# Minibinder variants against ribonuclease HI

The target is ribonuclease HI from Flavobacteriales.

Target sequence: MNHQVQIFTDGAAKGNPGPGGYGVVMEWVGKPYKKEFYEGFRHTTNNRMELLAVIVGLEKLKNPNTTVLVTSDSKYVVDAVQKNWVFQWEKKGFAGKKNPDLWMRFLKI

Starting binder sequence: MSTFEMVVEPPGANPAAYLEKLIRITRAFSGYLSPADLAAFRRILESTDDVEVLLRAAERTVRLAEAGILRRMARGELDQ

Computed backbone of the complex, before any changes:
């Protein structure tokens, strides 16, 4: 698949849970511009920030059939998507899974 | 660093496919809906085939489930 957009994400929380934030860089392939988004939080976790960064980037995309390559060093996020664990969790009602609000938001994309 | 690929598609492009997605989400998160809200959505699903009516009902029901999640998180009943 040829990607129209690349999204690079970073997220962290000190103390986990504790103060933290995320960063997102969005680049359009073959175009000279990019966008960056950042947000800080008083009480959050590493996994929440990594997942939220992906969600924020994806939600900015409003054009139909936009192909995206997401780059993340979060095994939590990447495994959930690449290995279809999110859909397995969906079948079990997200029972006992962390960040159900963010995963619901992700699934709506 | 790892990657994954997605295709992002706004809901208006395929309303019936989006409706199916929202119904799936409602089932997955039904534990965060009151029995009354879930029953009300089921009644609408049984009463009409009109995609626009169903889509509005599904969107409302998903918002109610999200509110349920947020209430439990605010009470400290869920991990973040």
């Amino acid at each position: 698949m040829n990607h129209q957009v690349q999204i690079f994400t970073d997220g962290a929380a000190k103390g986990n849970p504790g103060p933290g934030g995320y960063g997102v860089v969005m680049e359009w392939v073959g175009k000279p511009y990019k966008k960056e988004f950042y947000e800080g939080f008083r009480h959050t976790t590493n996994n929440r920030m990594e997942l939220l960064a992906v969600i924020v980037g994806l939600e900015k995309l409003k054009n139909p059939n936009t192909t995206v390559l997401v780059t993340s060093d979060s095994k939590y996020v990447v495994d959930a998507v690449q290995k279809n664990w999110v859909f397995q969790w969906e079948k079990k009602g997200f029972a006992g899974k962390k960040n159900p609000d963010l995963w619901m938001r992700f699934l709506k994309i | 660093m790892s990657t994954f690929e997605m295709v992002v598609e706004p809901p208006g492009a395929n309303p019936a496919a989006y409706l199916e997605k929202l119904i799936r989400i409602t089932r997955a998160f039904s534990g965060y809906l009151s029995p009354a809200d879930l029953a009300a959505f089921r009644r609408i699903l049984e009463s009409t085939d009109d995609v626009e009516v169903l889509l509005r009902a599904a969107e409302r029901t998903v918002r109610l489930a999200e509110a349920g999640i947020l209430r439990r998180m605010a009470r400290g009943e869920l991990d973040q």

All structures here are computer models, and every effect on binding is predicted from their interfaces rather than measured.

## Glutamate 9 to alanine and proline 10 to tyrosine

With these two binder swaps, the variant ranks worse than the parent sequence, meaning the best design so far. Both lie in the loop after the binder's first strand. Ala9, like Glu9, only grazes the target's Asn65. Pro10 rests against the target's Asn63 and Pro64, whereas Tyr10 keeps only Pro64. Proline's compact, rigid ring may suit this loop better, though neither swap is tested alone.

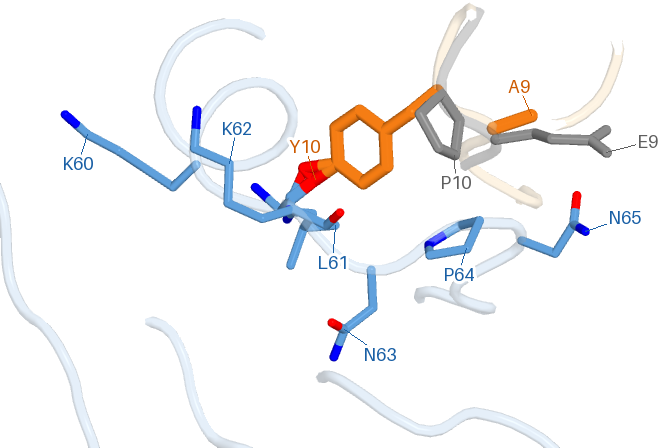
Tyrosine 10 and alanine 9 near target residues Lys60 to Asn65, with old side chains gray, new ones orange and the target's residues blue. These views use one predicted model apiece and draw its polar contacts as dashes; the text goes by what most predictions agree on, which may be fewer bonds.

## Valine 62 to leucine and glutamate 66 to threonine

This pair is predicted to diminish binding sharply. In the parent sequence, both positions face the target's Met104 from the binder's third helix. The variant cannot be placed reliably on the target. Threonine may be too short to cover the methionine as glutamate does, but the two effects are not separated here.

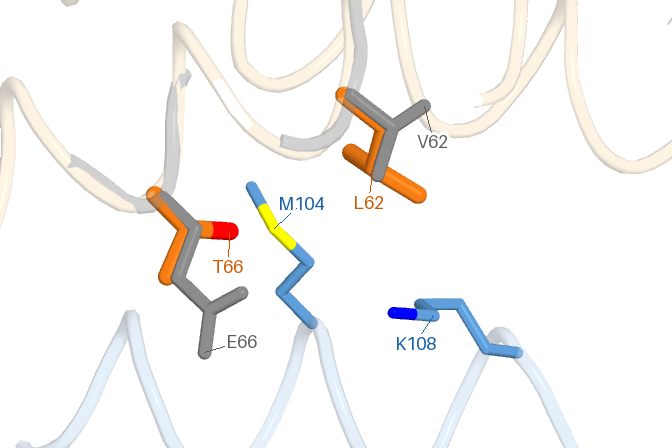
Leucine 62 and threonine 66, overlaid on the earlier pose beside the target's Met104 and Lys108.

## Alanine 28 to proline and glutamine 80 to leucine

The variant ranks worse, despite added contacts. In the binder's first helix, Pro28 keeps alanine's contact with the target's Glu90 and adds Gly93. At the binder's tail, Leu80 keeps the target's Arg48 and adds His43. These gains do not explain the result, although proline may strain the helix because it cannot donate a backbone hydrogen bond.

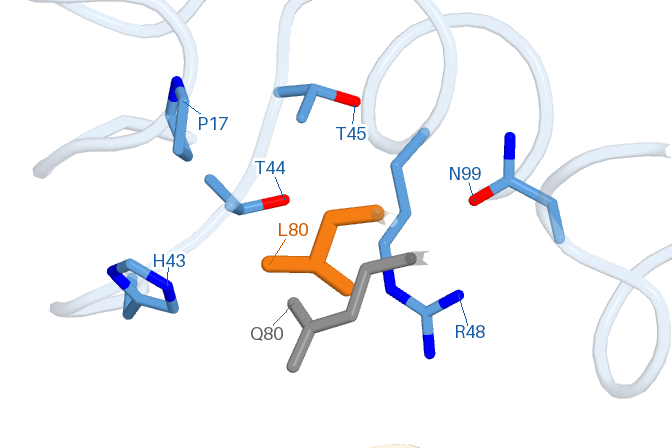
Glutamine 80 to leucine, with target residues including His43 and Arg48.

## Proline 10 to isoleucine and arginine 24 to tyrosine

Together, these swaps are predicted to diminish binding. Ile10 only brushes the target's Leu61 and Pro64, giving up proline's closer fit. In the binder's first helix, Tyr24 trades arginine's salt bridge with the target's Glu90 for a hydrogen bond to the Val86 backbone and packing against Val86, Glu90 and Leu107. Either loss could outweigh the gains, which include a salt bridge from the binder's Glu66 to the target's Lys108.

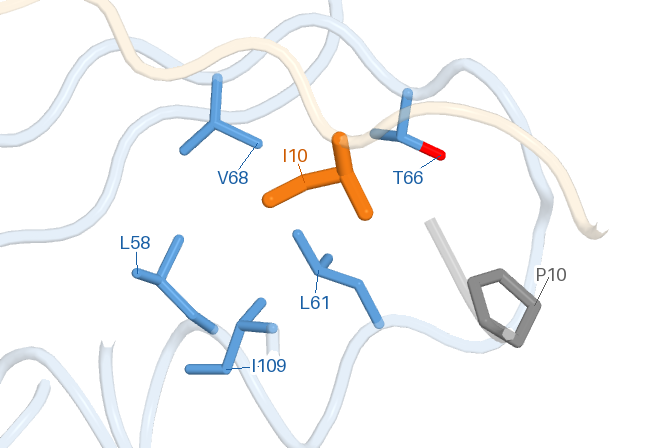
Proline 10 to isoleucine near the target's Leu61, Thr66 and Ile109, with the old binder overlaid on the new pose.

## Threonine 3 to serine and valine 8 to alanine

Shrinking these two strand residues gives a variant that ranks worse and docks differently. Thr3 lies against the target's Leu69 and Thr71, while Val8 packs against its Leu61 and Ile109. Afterward, Ser3 hydrogen-bonds to the target's Pro64 and Val68 backbones, and Ala8 just reaches Gln82. The branched side chains may help hold the strand in its original alignment.

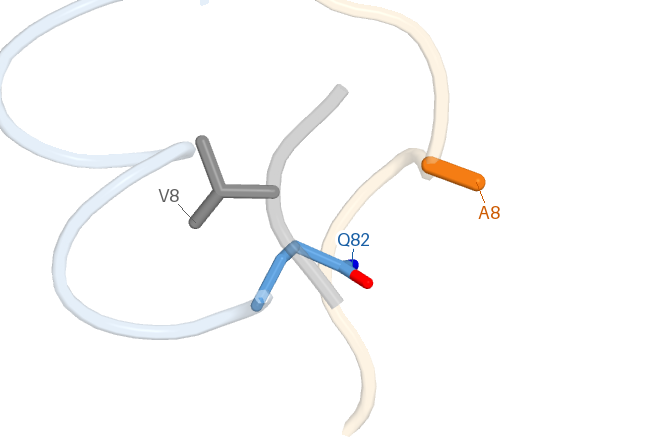
Valine 8 to alanine near the target's Gln82, with the old binder overlaid on the new pose.

## Glutamate 5 to methionine and valine 8 to alanine

This variant ranks far worse, with no dependable pose. In the parent sequence, Glu5 touches the target's Met1 and Leu69, and Val8 adds hydrophobic packing to its backbone bonds with the target's Asn65 and Thr66. Ala8 again accompanies a setback, suggesting that it is too small, though it is never tested alone.

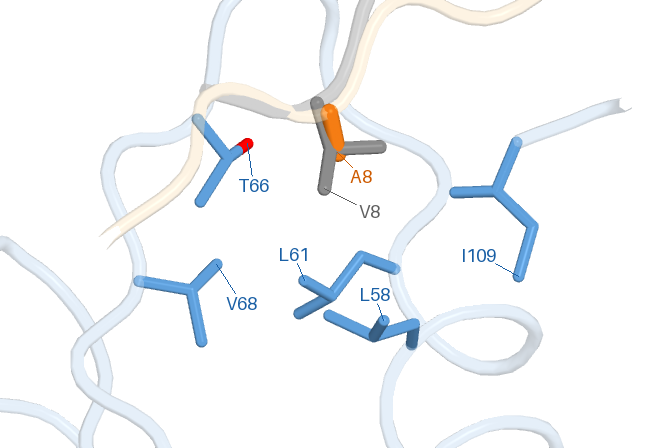
Valine 8 to alanine among the target's Leu58, Leu61, Thr66, Val68 and Ile109.

## Serine 2 to arginine

Arginine here is predicted to boost binding, and it joins the parent sequence. Near the start of the binder's strand, it preserves serine's backbone bond with the target's Ser72 and contact with Val78, and also reaches Lys75. The binder's Phe4 gains the target's Gln82. Packing by arginine's long side chain probably outweighs repulsion from the similarly charged lysine.

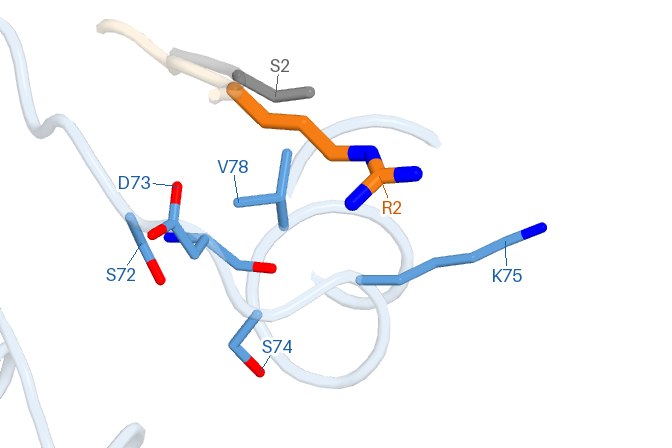
Serine 2 to arginine beside the target's Ser72, Lys75 and Val78.

## Methionine 6 to arginine

The swap is predicted to diminish binding greatly, and no convincing complex forms in the model. Met6 pairs its backbone with the target's Val68 and sets its side chain against Leu58 and Phe106. Burying a charge in that hydrophobic patch is likely costly.

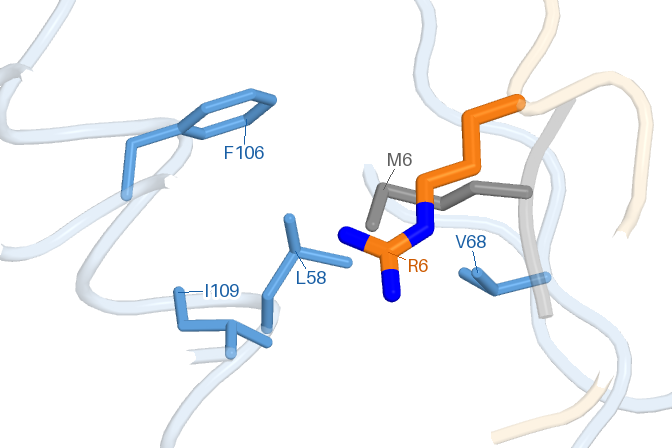
Methionine 6 to arginine among the target's Leu58, Val68, Phe106 and Ile109.

## Glutamate 9 to aspartate and valine 62 to isoleucine

The pair ranks better, and both swaps are carried forward. Where Glu9 hardly meets the target's Asn65, Asp9 hydrogen-bonds to its backbone. Val62 contacts the target's Lys108 in the current parent sequence, and the larger Ile62 spans both Lys108 and Met104. The binder's Leu22 also reaches that lysine. The new hydrogen bond, the fuller packing or both could be responsible.

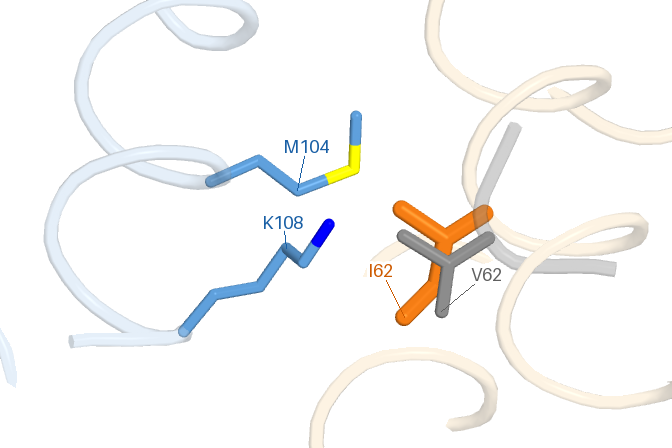
Valine 62 to isoleucine beside the target's Met104 and Lys108.

## Glutamate 5 to arginine

Reversing this charge leaves predicted binding about the same, so the parent sequence stays. Glu5 now only skims the target's Met1, Val68 and Leu69, while Arg5 lies against Leu69. Neither forms a salt bridge with the target, which may explain why charge matters little at this strand position.

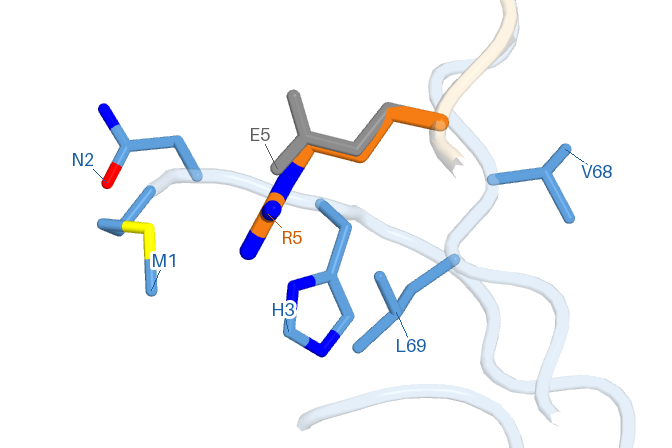
Glutamate 5 to arginine near the target's Met1, Val68 and Leu69.

## Phenylalanine 4 to tryptophan

With tryptophan, the variant ranks far worse and the pose moves. Phe4 pairs its backbone with the target's Val70 and nestles among Val70, Val78, Val81 and Gln82. Trp4 loses that backbone bond and instead meets the target's Leu58, Val81 and Phe106, while the binder's Arg2 loses the target's Lys75. The larger ring seems not to fit without displacing the strand.

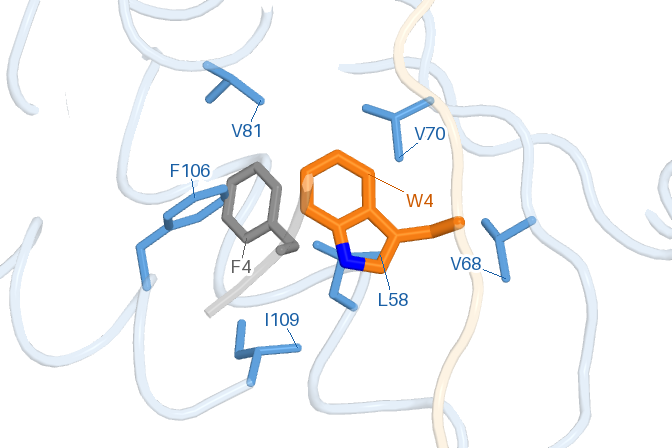
Phenylalanine 4 to tryptophan near the target's Leu58, Val70, Val81 and Phe106, with the old binder overlaid on the new pose.

## Tyrosine 32 to glutamine

A large drop in binding is predicted, and the binder's placement becomes uncertain. Tyr32, in the first helix, makes only glancing contact with the target's Gly93, Phe94 and Pro100, too little to explain the result. Its ring may instead support the binder's own fold.

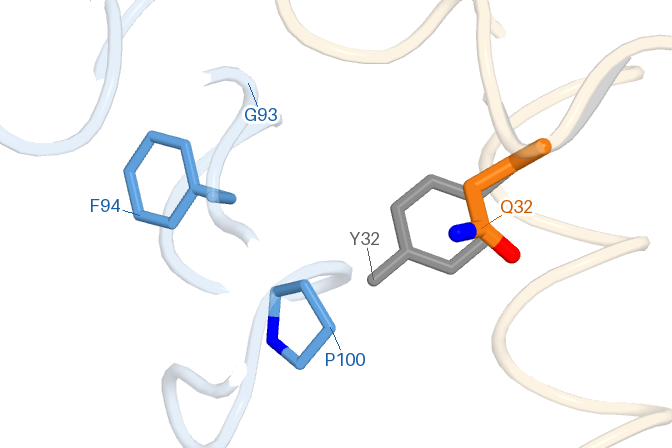
Tyrosine 32 to glutamine, overlaid on the earlier pose near the target's Gly93, Phe94 and Pro100.

## Alanine 65 to valine and isoleucine 69 to asparagine

These third-helix swaps rank far worse and yield no trustworthy pose. Ala65 sits just within reach of the target's Met104, and Ile69 presses against its Pro100 and Asp101. Polar asparagine may forfeit that packing, or valine may crowd the helix.

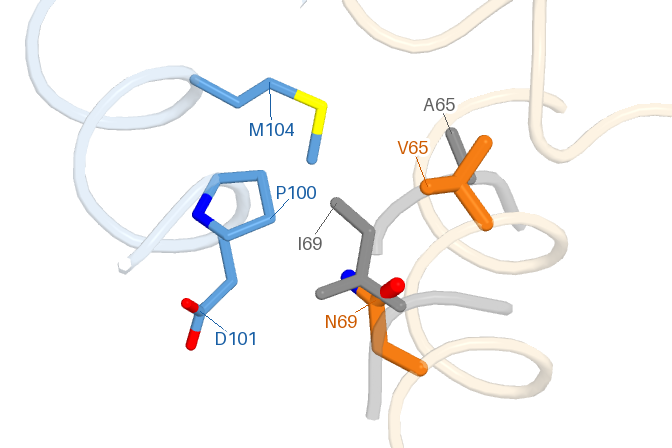
Valine 65 and asparagine 69, overlaid on the earlier pose near the target's Pro100, Asp101 and Met104.

## Glutamate 66 to serine

This swap alone is predicted to diminish binding severely, leaving the pose unresolved. Glu66 lies against the target's Met104, probably using the nonpolar stem of its side chain. Serine lacks that reach and favors helices less, as does the threonine tried earlier.

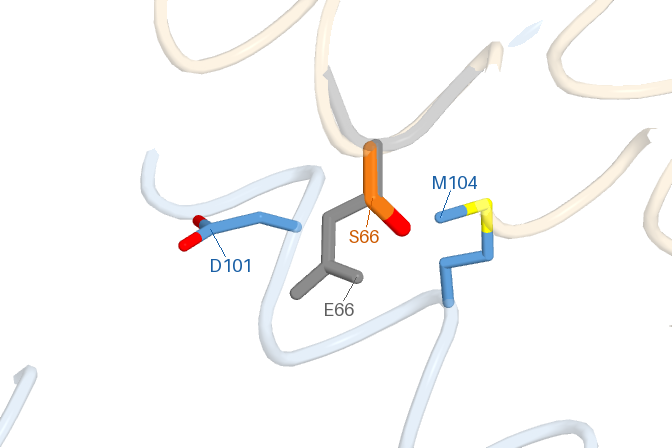
Glutamate 66 to serine, overlaid on the earlier pose near the target's Asp101 and Met104.

## Valine 7 to threonine and isoleucine 62 to leucine

Binding is predicted to get a boost, and the parent sequence takes both swaps. Thr7 keeps valine's contact with the target's Asn65, and Leu62 keeps isoleucine's with Met104 and Lys108. The binder's Ile25 loses the target's Met104, so the contacts do not explain the gain. Threonine may suit a polar neighbor, and leucine generally favors helices. Leucine's acceptance here also points to Thr66 as the likelier problem in their earlier pairing.

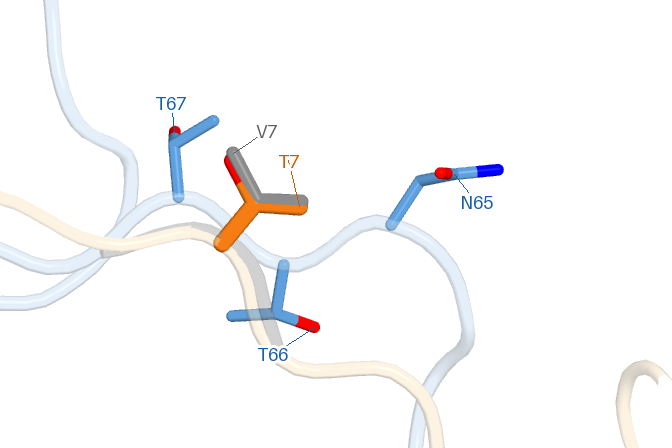
Valine 7 to threonine beside the target's Asn65, Thr66 and Thr67.

## Isoleucine 25 to valine and glutamate 66 to aspartate

Shortening both side chains gives a variant that ranks far worse and has no reliable docking position. Ile25, in the first helix, meets the target's Leu107 and Lys108, while Glu66 covers Met104. Aspartate retains the charge, hinting that length matters at position 66, but Val25 could also contribute to the loss.

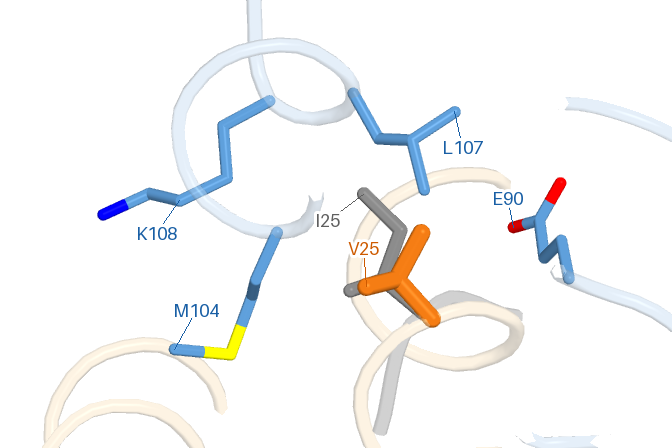
Isoleucine 25 to valine, overlaid on the earlier pose near the target's Met104, Leu107 and Lys108.

## Phenylalanine 4 to tyrosine and tyrosine 18 to arginine

The variant is predicted to diminish binding substantially. Tyr4 keeps phenylalanine's contacts with the target's Val70, Val78 and Val81 and adds Gln82. Arg18, like Tyr18, scarcely reaches the target's Lys108. The binder's Arg2 exchanges the target's Lys75 for a salt bridge with Asp79, and its Leu22 loses the target's Lys108. These changes hardly account for so large a drop. A hydroxyl among valines, or a disturbed first helix, might.

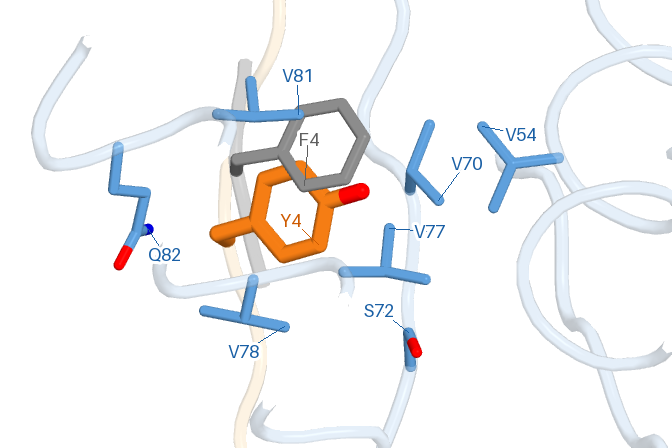
Phenylalanine 4 to tyrosine among target residues including Val70, Val78, Val81 and Gln82.

## Final design

The best design carries serine 2 to arginine, valine 7 to threonine, glutamate 9 to aspartate and valine 62 to leucine, the last by way of isoleucine. It ranks far better than the start, and its interface is predicted with confidence.

Final binder sequence: MRTFEMTVDPPGANPAAYLEKLIRITRAFSGYLSPADLAAFRRILESTDDVEVLLRAAERTLRLAEAGILRRMARGELDQ

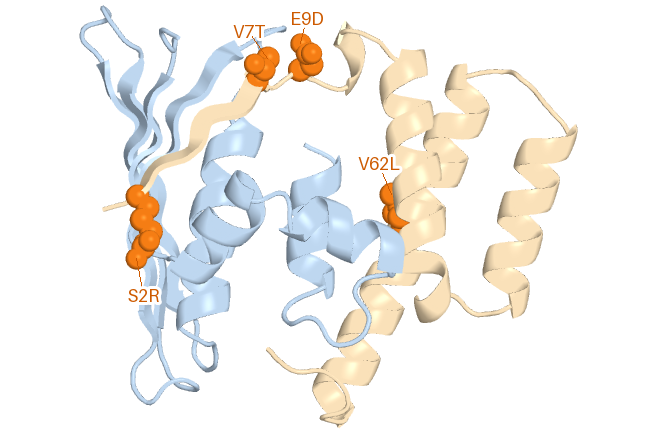
The final complex, with the target pale blue, the binder pale orange and side chains that differ from the start as orange spheres.

## What the predictions favor

The predictions favor a binder strand that pairs with the target's backbone from Asn65 to Ser72 and presents well-fitted hydrophobic side chains. The binder's Phe4 sits among the target's Val70, Val78 and Val81, its Met6 against the target's Leu58 and Phe106, and its Val8 against the target's Leu61 and Ile109. Around these, the best design has a long arginine at position 2, threonine at 7, a hydrogen-bonding aspartate at 9 and proline at 10. Position 5 tolerates either charge.

The binder's helices cover the target's Pro100 to Lys108 with the hydrophobic Ile25, Phe29, Leu62 and Ile69, alongside the long side chain of Glu66. Salt bridges join the binder's Arg24 to the target's Glu90, and the binder's Glu59 to the target's Lys108.

Single swaps argue most clearly against tryptophan at binder position 4, arginine at 6, glutamine at 32 and serine at 66. Paired swaps suggest, less firmly, avoiding other short residues at 66, alanine at 8, replacements for Pro10, proline within the first helix and a polar residue at 69.